Biochemist: Which surface does the binder cover on our target, a bacterial carrier domain-containing protein?

The target sequence is MITERLKKVILGELNLDDYYFQDSTTANLVPGWDSLKHIAILASIEKEYGIRFKSLEVIRLKNLGQLQELVARKVEEESERKGE

The starting nanobody is ELQLVESGGGLVQAGGSLTVSCAASGDIRYFDSMGWSRQAPGKERELVAEIFVDGRTKYADTVKGRFTISRDNAKNTLYLQMNSLKPEDTAMYYCAALIFFLGSYTTHWGQGTQVTVSG

Structural biologist: It covers a largely hydrophobic patch of helices and adjoining loops. CDR1 lies against target I39, L42 and V58, CDR2 meets I59, and CDR3 reaches A27, W33, S35, H38 and L61. Numbering is sequential along each chain, with no antibody scheme. The complexes are computer models, so every outcome is a prediction rather than a measurement.

Biochemist: The starting nanobody is our baseline until something improves on it. What do D32Y, T57I and F100P do?

Structural biologist: D32 grazes target I59, F100 grazes I59, L61 and K62, and T57 has no lasting contact. The combination is predicted to be neutral. P100 settles against target I59 while binder S104 loses a hydrogen bond to target N28, so gain and loss may cancel.

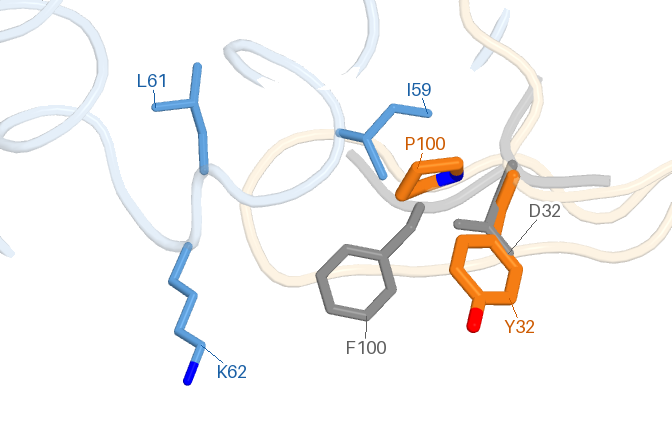
F100P and D32Y near target I59, L61 and K62, with old side chains gray, new ones orange and target residues blue. Each close-up shows one of several predicted models, with close polar atoms joined by dashes; some don't hold up in repeat predictions, and the text doesn't count them.

Biochemist: What about R29S, V53W and I99L?

Structural biologist: R29's backbone hydrogen-bonds to target S55, V53 rests on target I59, and I99 on target S35. Predicted affinity is lower. W53 adds target L56 and contacts with target R60 appear, but binder Y30 and F31 leave target I39, and Y30 loses its bond to E46. Loosening CDR1 probably outweighs the gains.

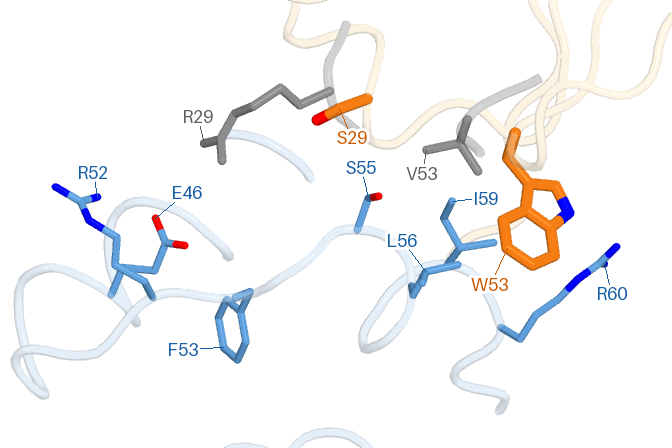
V53W and R29S with target residues including S55, L56, I59 and R60.

Biochemist: And G103Q alone?

Structural biologist: G103 shares a backbone hydrogen bond with target K62. The predicted effect is negative. The variant cannot be placed reliably, but this turn may need glycine's small size or backbone freedom.

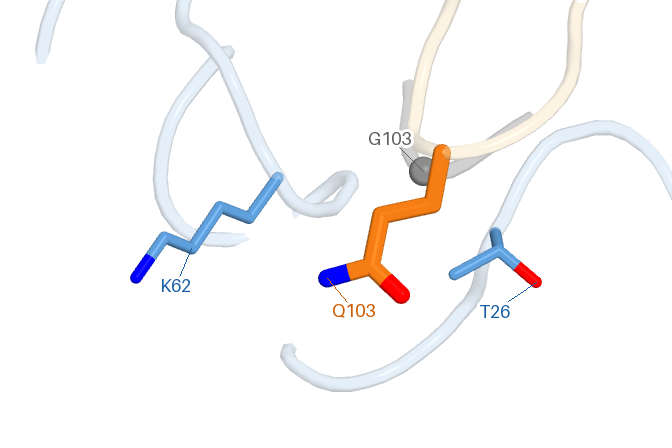
G103Q beside target T26 and K62.

Biochemist: How do D27E, R29H and F100A fare?

Structural biologist: D27 skims target I39, R29 bonds to target S55, and F100 brushes target I59, L61 and K62. The set is predicted to be deleterious. H29 keeps the backbone bond, but binder E27 and F31 are out of steady contact with target I39. Less coverage of that hydrophobic residue may be the cost.

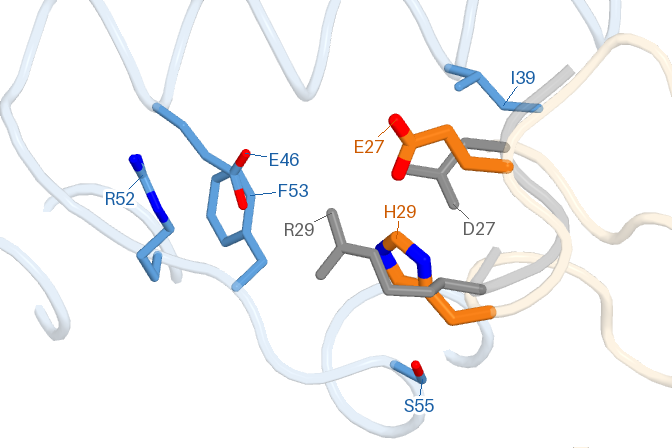
R29H and D27E near target I39, E46, R52, F53 and S55.

Biochemist: Suppose D32Y and F100P come with I99V.

Structural biologist: D32 and F100 lightly touch target I59, and I99 sits against target S35. Predicted affinity is about the same, so the baseline stays. V99 still reaches S35 and P100 presses on I59, but binder F31 loses target I39, perhaps an even exchange.

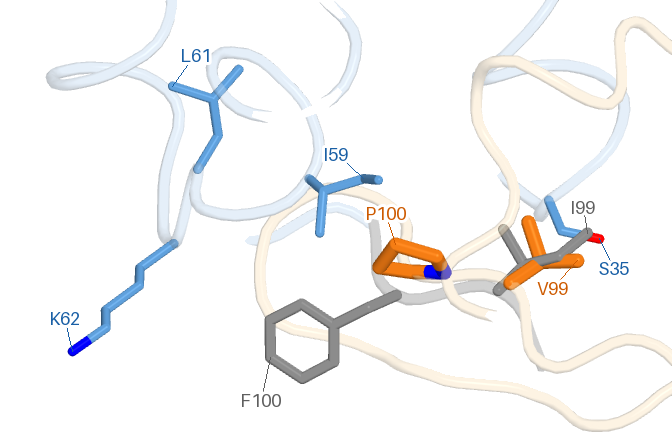
F100P and I99V with target S35, I59, L61 and K62.

Biochemist: What happens with Y30F, D32Y and T107E?

Structural biologist: Y30 lies on target I39, L42 and V58 and hydrogen-bonds to E46. D32 grazes target I59, and T107 has no steady partner. Predicted affinity is higher, and all three mutations enter the baseline. F30 keeps the hydrophobic contacts without the hydrogen bond, Y32 leans on I59, and binder R29 gains target R52 and the F53 backbone. CDR1 may fit better, though this trial cannot credit any one mutation.

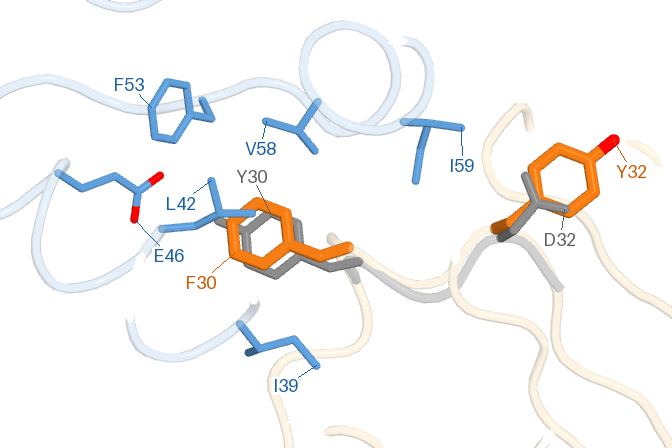
Y30F and D32Y with target I39, L42, E46, F53, V58 and I59.

Biochemist: On that baseline, what does L102D do?

Structural biologist: L102 nestles among target A27, W33, H38, L61 and N63, with a backbone bond to A27. The predicted effect is strongly negative, and no dependable binding arrangement emerges. Burying a charge in this mostly nonpolar pocket would probably strip away its water with little compensation.

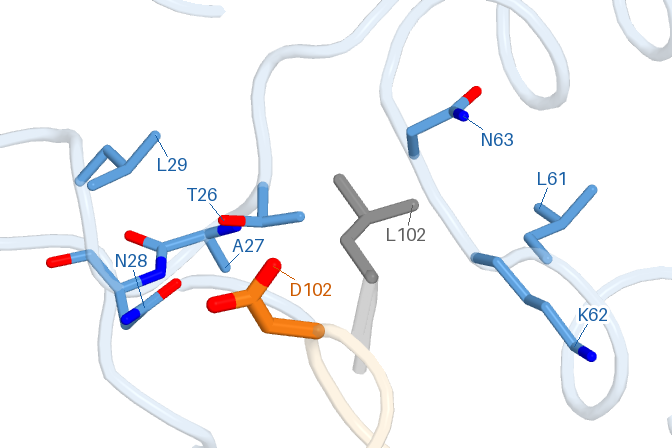
L102D laid onto the baseline pose, near target residues including A27, L61 and N63.

Biochemist: And V53H, D54A and F101Q?

Structural biologist: V53 contacts target S55 and I59, D54 brushes target L56, and F101 spans target A27, W33, D34, S35 and H38. Together they are predicted to be deleterious. H53 touches L56 and I59, and A54 has no steady contact. Q101 hydrogen-bonds to S35 but covers only S35 and H38. Losing the broad aromatic face is a plausible cause.

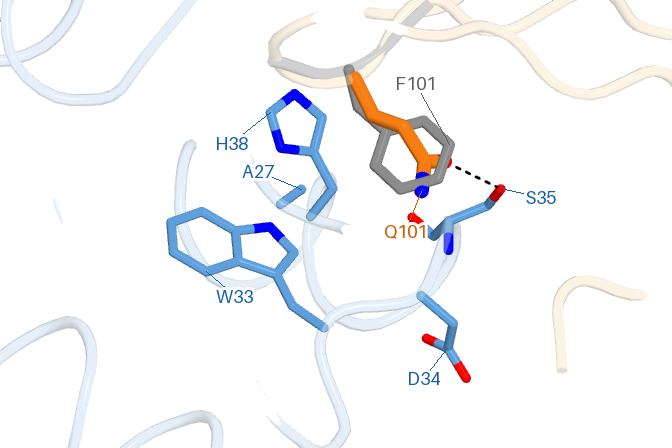
F101Q against target A27, W33, D34, S35 and H38.

Biochemist: What of R29I, F30Y and F101G?

Structural biologist: R29 now forms a salt bridge with target E46, besides contacting R52, F53 and S55. F30 covers target I39, L42 and V58, and F101 the patch around target W33. Predicted affinity is far lower. The model is too uncertain to assign contacts, but removing the arginine and the F101 ring may undermine both loops at once.

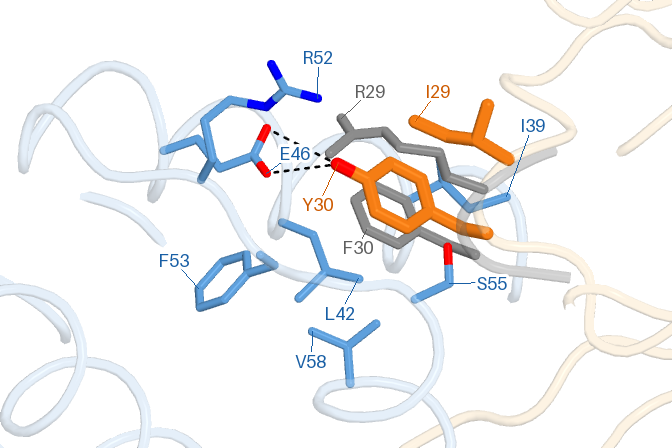
F30Y and R29I with target residues including I39, L42, E46 and R52.

Biochemist: How about D27F, L102Y and H108L?

Structural biologist: D27 skims target I39, L102 fills the pocket by target W33, and H108 hydrogen-bonds to target S35. This trial is predicted to be strongly deleterious. F27 lies on target I39 and A43, and Y102 adds target T26 and K62. Yet CDR3's backbone bonds to target A27 and K62 vanish, as do the S35 bond and binder R29's bond to target F53. Tyrosine may be too bulky to let the backbones pair.

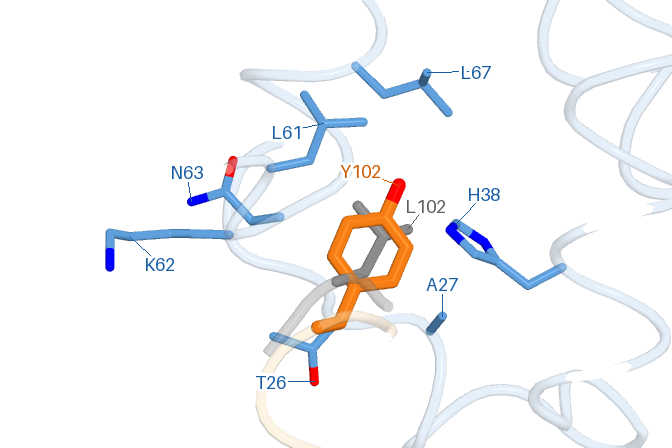
L102Y among target residues including A27, H38, L61 and K62.

Biochemist: What does S33R do by itself?

Structural biologist: Binder S33 makes no lasting contact with the target. The predicted effect is positive, and R33 joins the baseline. The arginine has no steady partner either, so the contacts don't explain the gain.

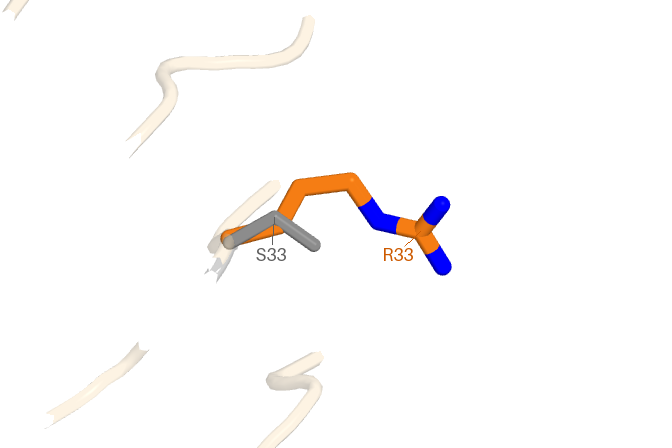
S33R, with no target residue close enough to draw.

Biochemist: And F30Y on its own?

Structural biologist: F30 sits against target I39, L42, F53 and V58. Predicted affinity is lower. Y30 regains the hydrogen bond to target E46 but exchanges F53 for S55, while binder V53 loses target S55. The only chemical difference is a hydroxyl, which seems to cost more in hydrophobic fit than its bond repays.

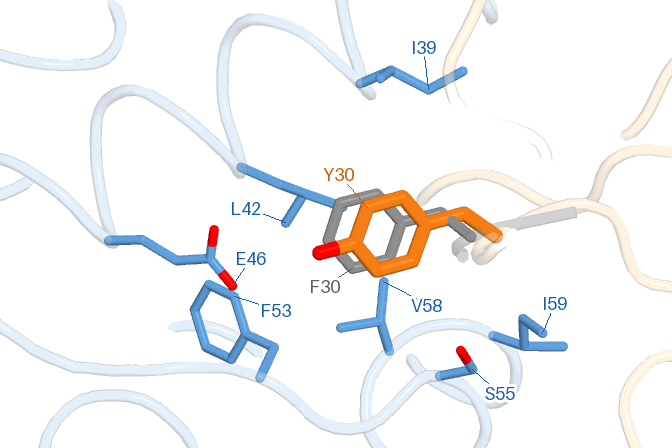
F30Y with target residues including I39, L42, E46, F53 and V58.

Biochemist: What if G26W and R29D accompany F30Y?

Structural biologist: G26 grazes target I39, R29 pairs with target E46, and F30 occupies its hydrophobic patch. The predicted effect is negative and large. W26 reaches target S35, L36 and I39, but D29 loses the salt bridge and hydrogen bonds, and Y30 touches only target S55 and V58. Repulsion between aspartate and E46 may help displace the loop.

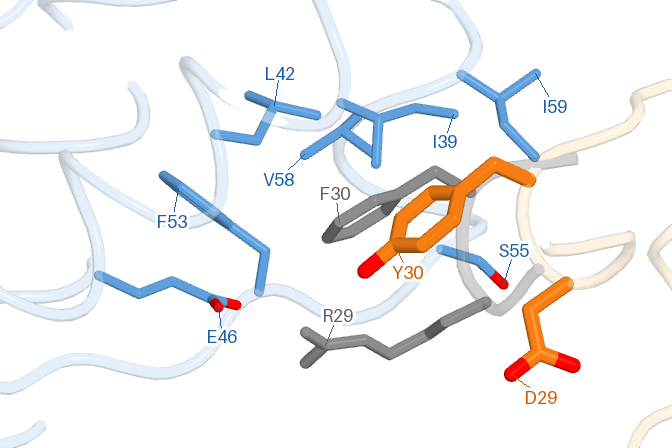
F30Y and R29D near target residues including E46, F53, S55 and V58.

Biochemist: Over in CDR2, what about F52Y?

Structural biologist: Binder F52 has no steady target contact. The mutation is predicted to be neutral and isn't kept. Y52 finds no partner either, so its hydroxyl probably matters little here.

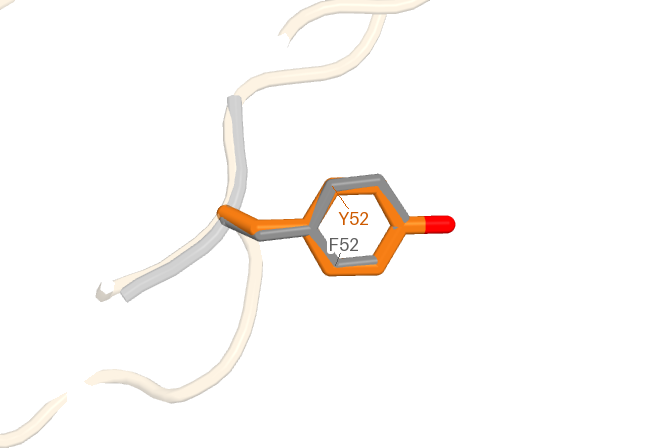
F52Y, with no target residue near enough to show.

Biochemist: How do R29K, I99Q and L102N turn out?

Structural biologist: R29 engages target E46, F53 and S55, I99 rests on target S35, and L102 sits between target W33 and L61. Predicted affinity is much lower, and the binder's placement is unreliable. A polar residue in the leucine's pocket is a likely contributor, given L102D, but the other mutations could also matter.

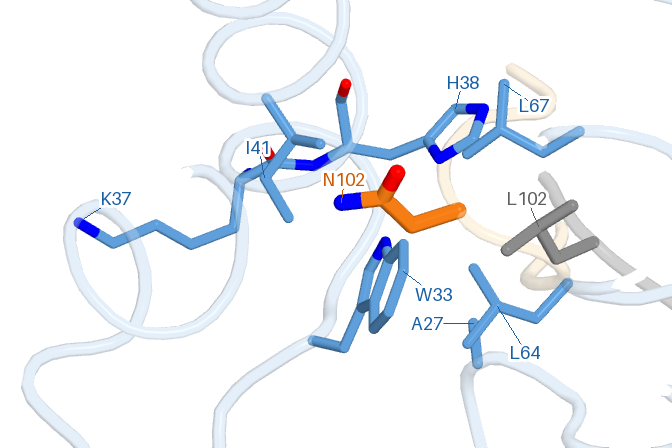
L102N laid onto the baseline pose, near target residues including A27, W33, H38 and L67.

Biochemist: And F101Y?

Structural biologist: F101 lies across target A27, W33, D34, S35 and H38. Predicted affinity is essentially unchanged, and the baseline keeps phenylalanine. Y101 touches the same residues, suggesting that this site, unlike the one around binder F30, accommodates a hydroxyl.

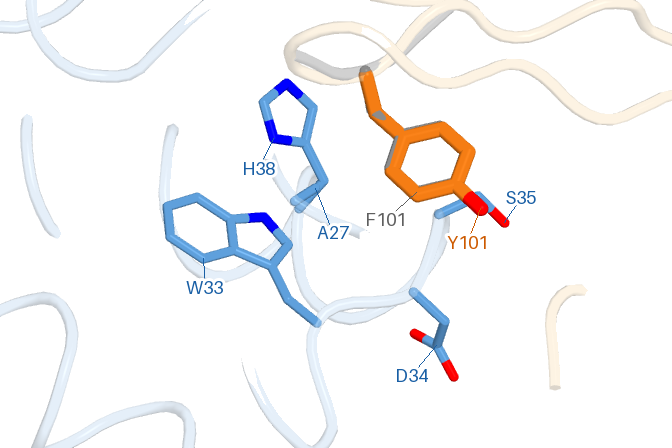
F101Y against target A27, W33, D34, S35 and H38.

Biochemist: What comes of combining F52Y, F100P and Y105E?

Structural biologist: F100 now rests on target I59, while F52 and Y105 have no lasting contacts. The combination is predicted to be beneficial and becomes the baseline. P100 keeps I59, and neither Y52 nor E105 gains a partner, so contacts offer no clear explanation. Proline might stiffen CDR3, but it also appears in neutral trials, and Y105E is never tested alone.

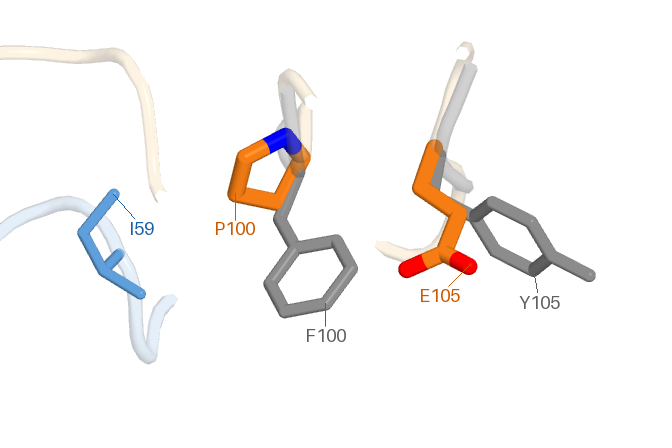
F100P and Y105E, shown with target I59.

Biochemist: What does T57I do alone?

Structural biologist: Binder T57 has no stable contact with the target. The predicted effect is neutral, so threonine stays. I57 likewise makes none, as expected for a position outside the interface.

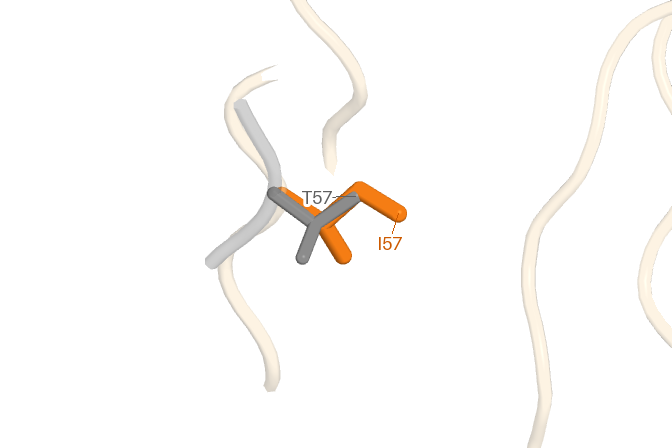
T57I, with no target residue within drawing distance.

Biochemist: And P100T?

Structural biologist: P100 leans on target I59. Predicted affinity is lower, and proline stays. T100 hydrogen-bonds to the I59 backbone but gives up the packing. Proline's nonpolar ring, or its restraint of the loop, is probably worth more than that bond.

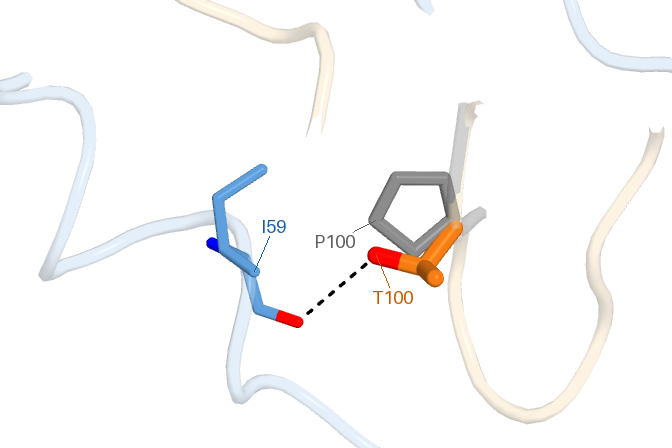
P100T beside target I59.

Biochemist: Which design comes out best overall?

Structural biologist: The one carrying Y30F, D32Y, S33R, F52Y, F100P, Y105E and T107E. Its predicted affinity is far higher than the starting nanobody's, and its interface is modelled with confidence.

Its sequence is ELQLVESGGGLVQAGGSLTVSCAASGDIRFFYRMGWSRQAPGKERELVAEIYVDGRTKYADTVKGRFTISRDNAKNTLYLQMNSLKPEDTAMYYCAALIPFLGSETEHWGQGTQVTVSG

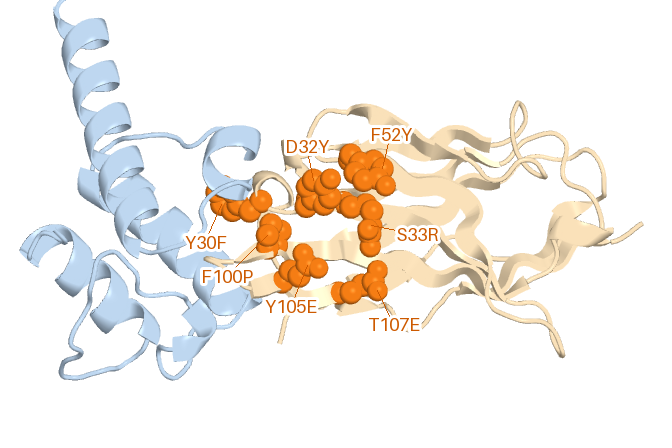
The final complex, with the target pale blue, the binder pale orange and side chains that differ from the start as orange spheres.

Biochemist: So what does this target want from a binder?

Structural biologist: The predictions favor hydrophobic anchors in CDR1 and CDR3, framed by hydrogen bonds. In CDR1, that means F30 on target I39, L42, F53 and V58, with F31 also on I39. Beside them, R29 pairs with target E46 and the F53 backbone. Every trial replacing that arginine lowers predicted affinity, although none changes it alone.

In CDR3, they favor phenylalanine or tyrosine at 101, leucine at 102 and glycine at 103, with the loop's backbone bonded to target A27 and K62. Binder Y32, V53 and P100 gather around target I59, while I99 and H108 meet target S35. Binder R33, Y52, E105 and E107 are carried forward without steady contacts, and only R33 shows a predicted benefit alone.

The models argue against a charged, polar or bulkier residue at 102, glutamine at 103, and losing the ring at 101. They also discourage trading nonpolar fit for an extra hydrogen bond, as tyrosine does at 30 and threonine at 100.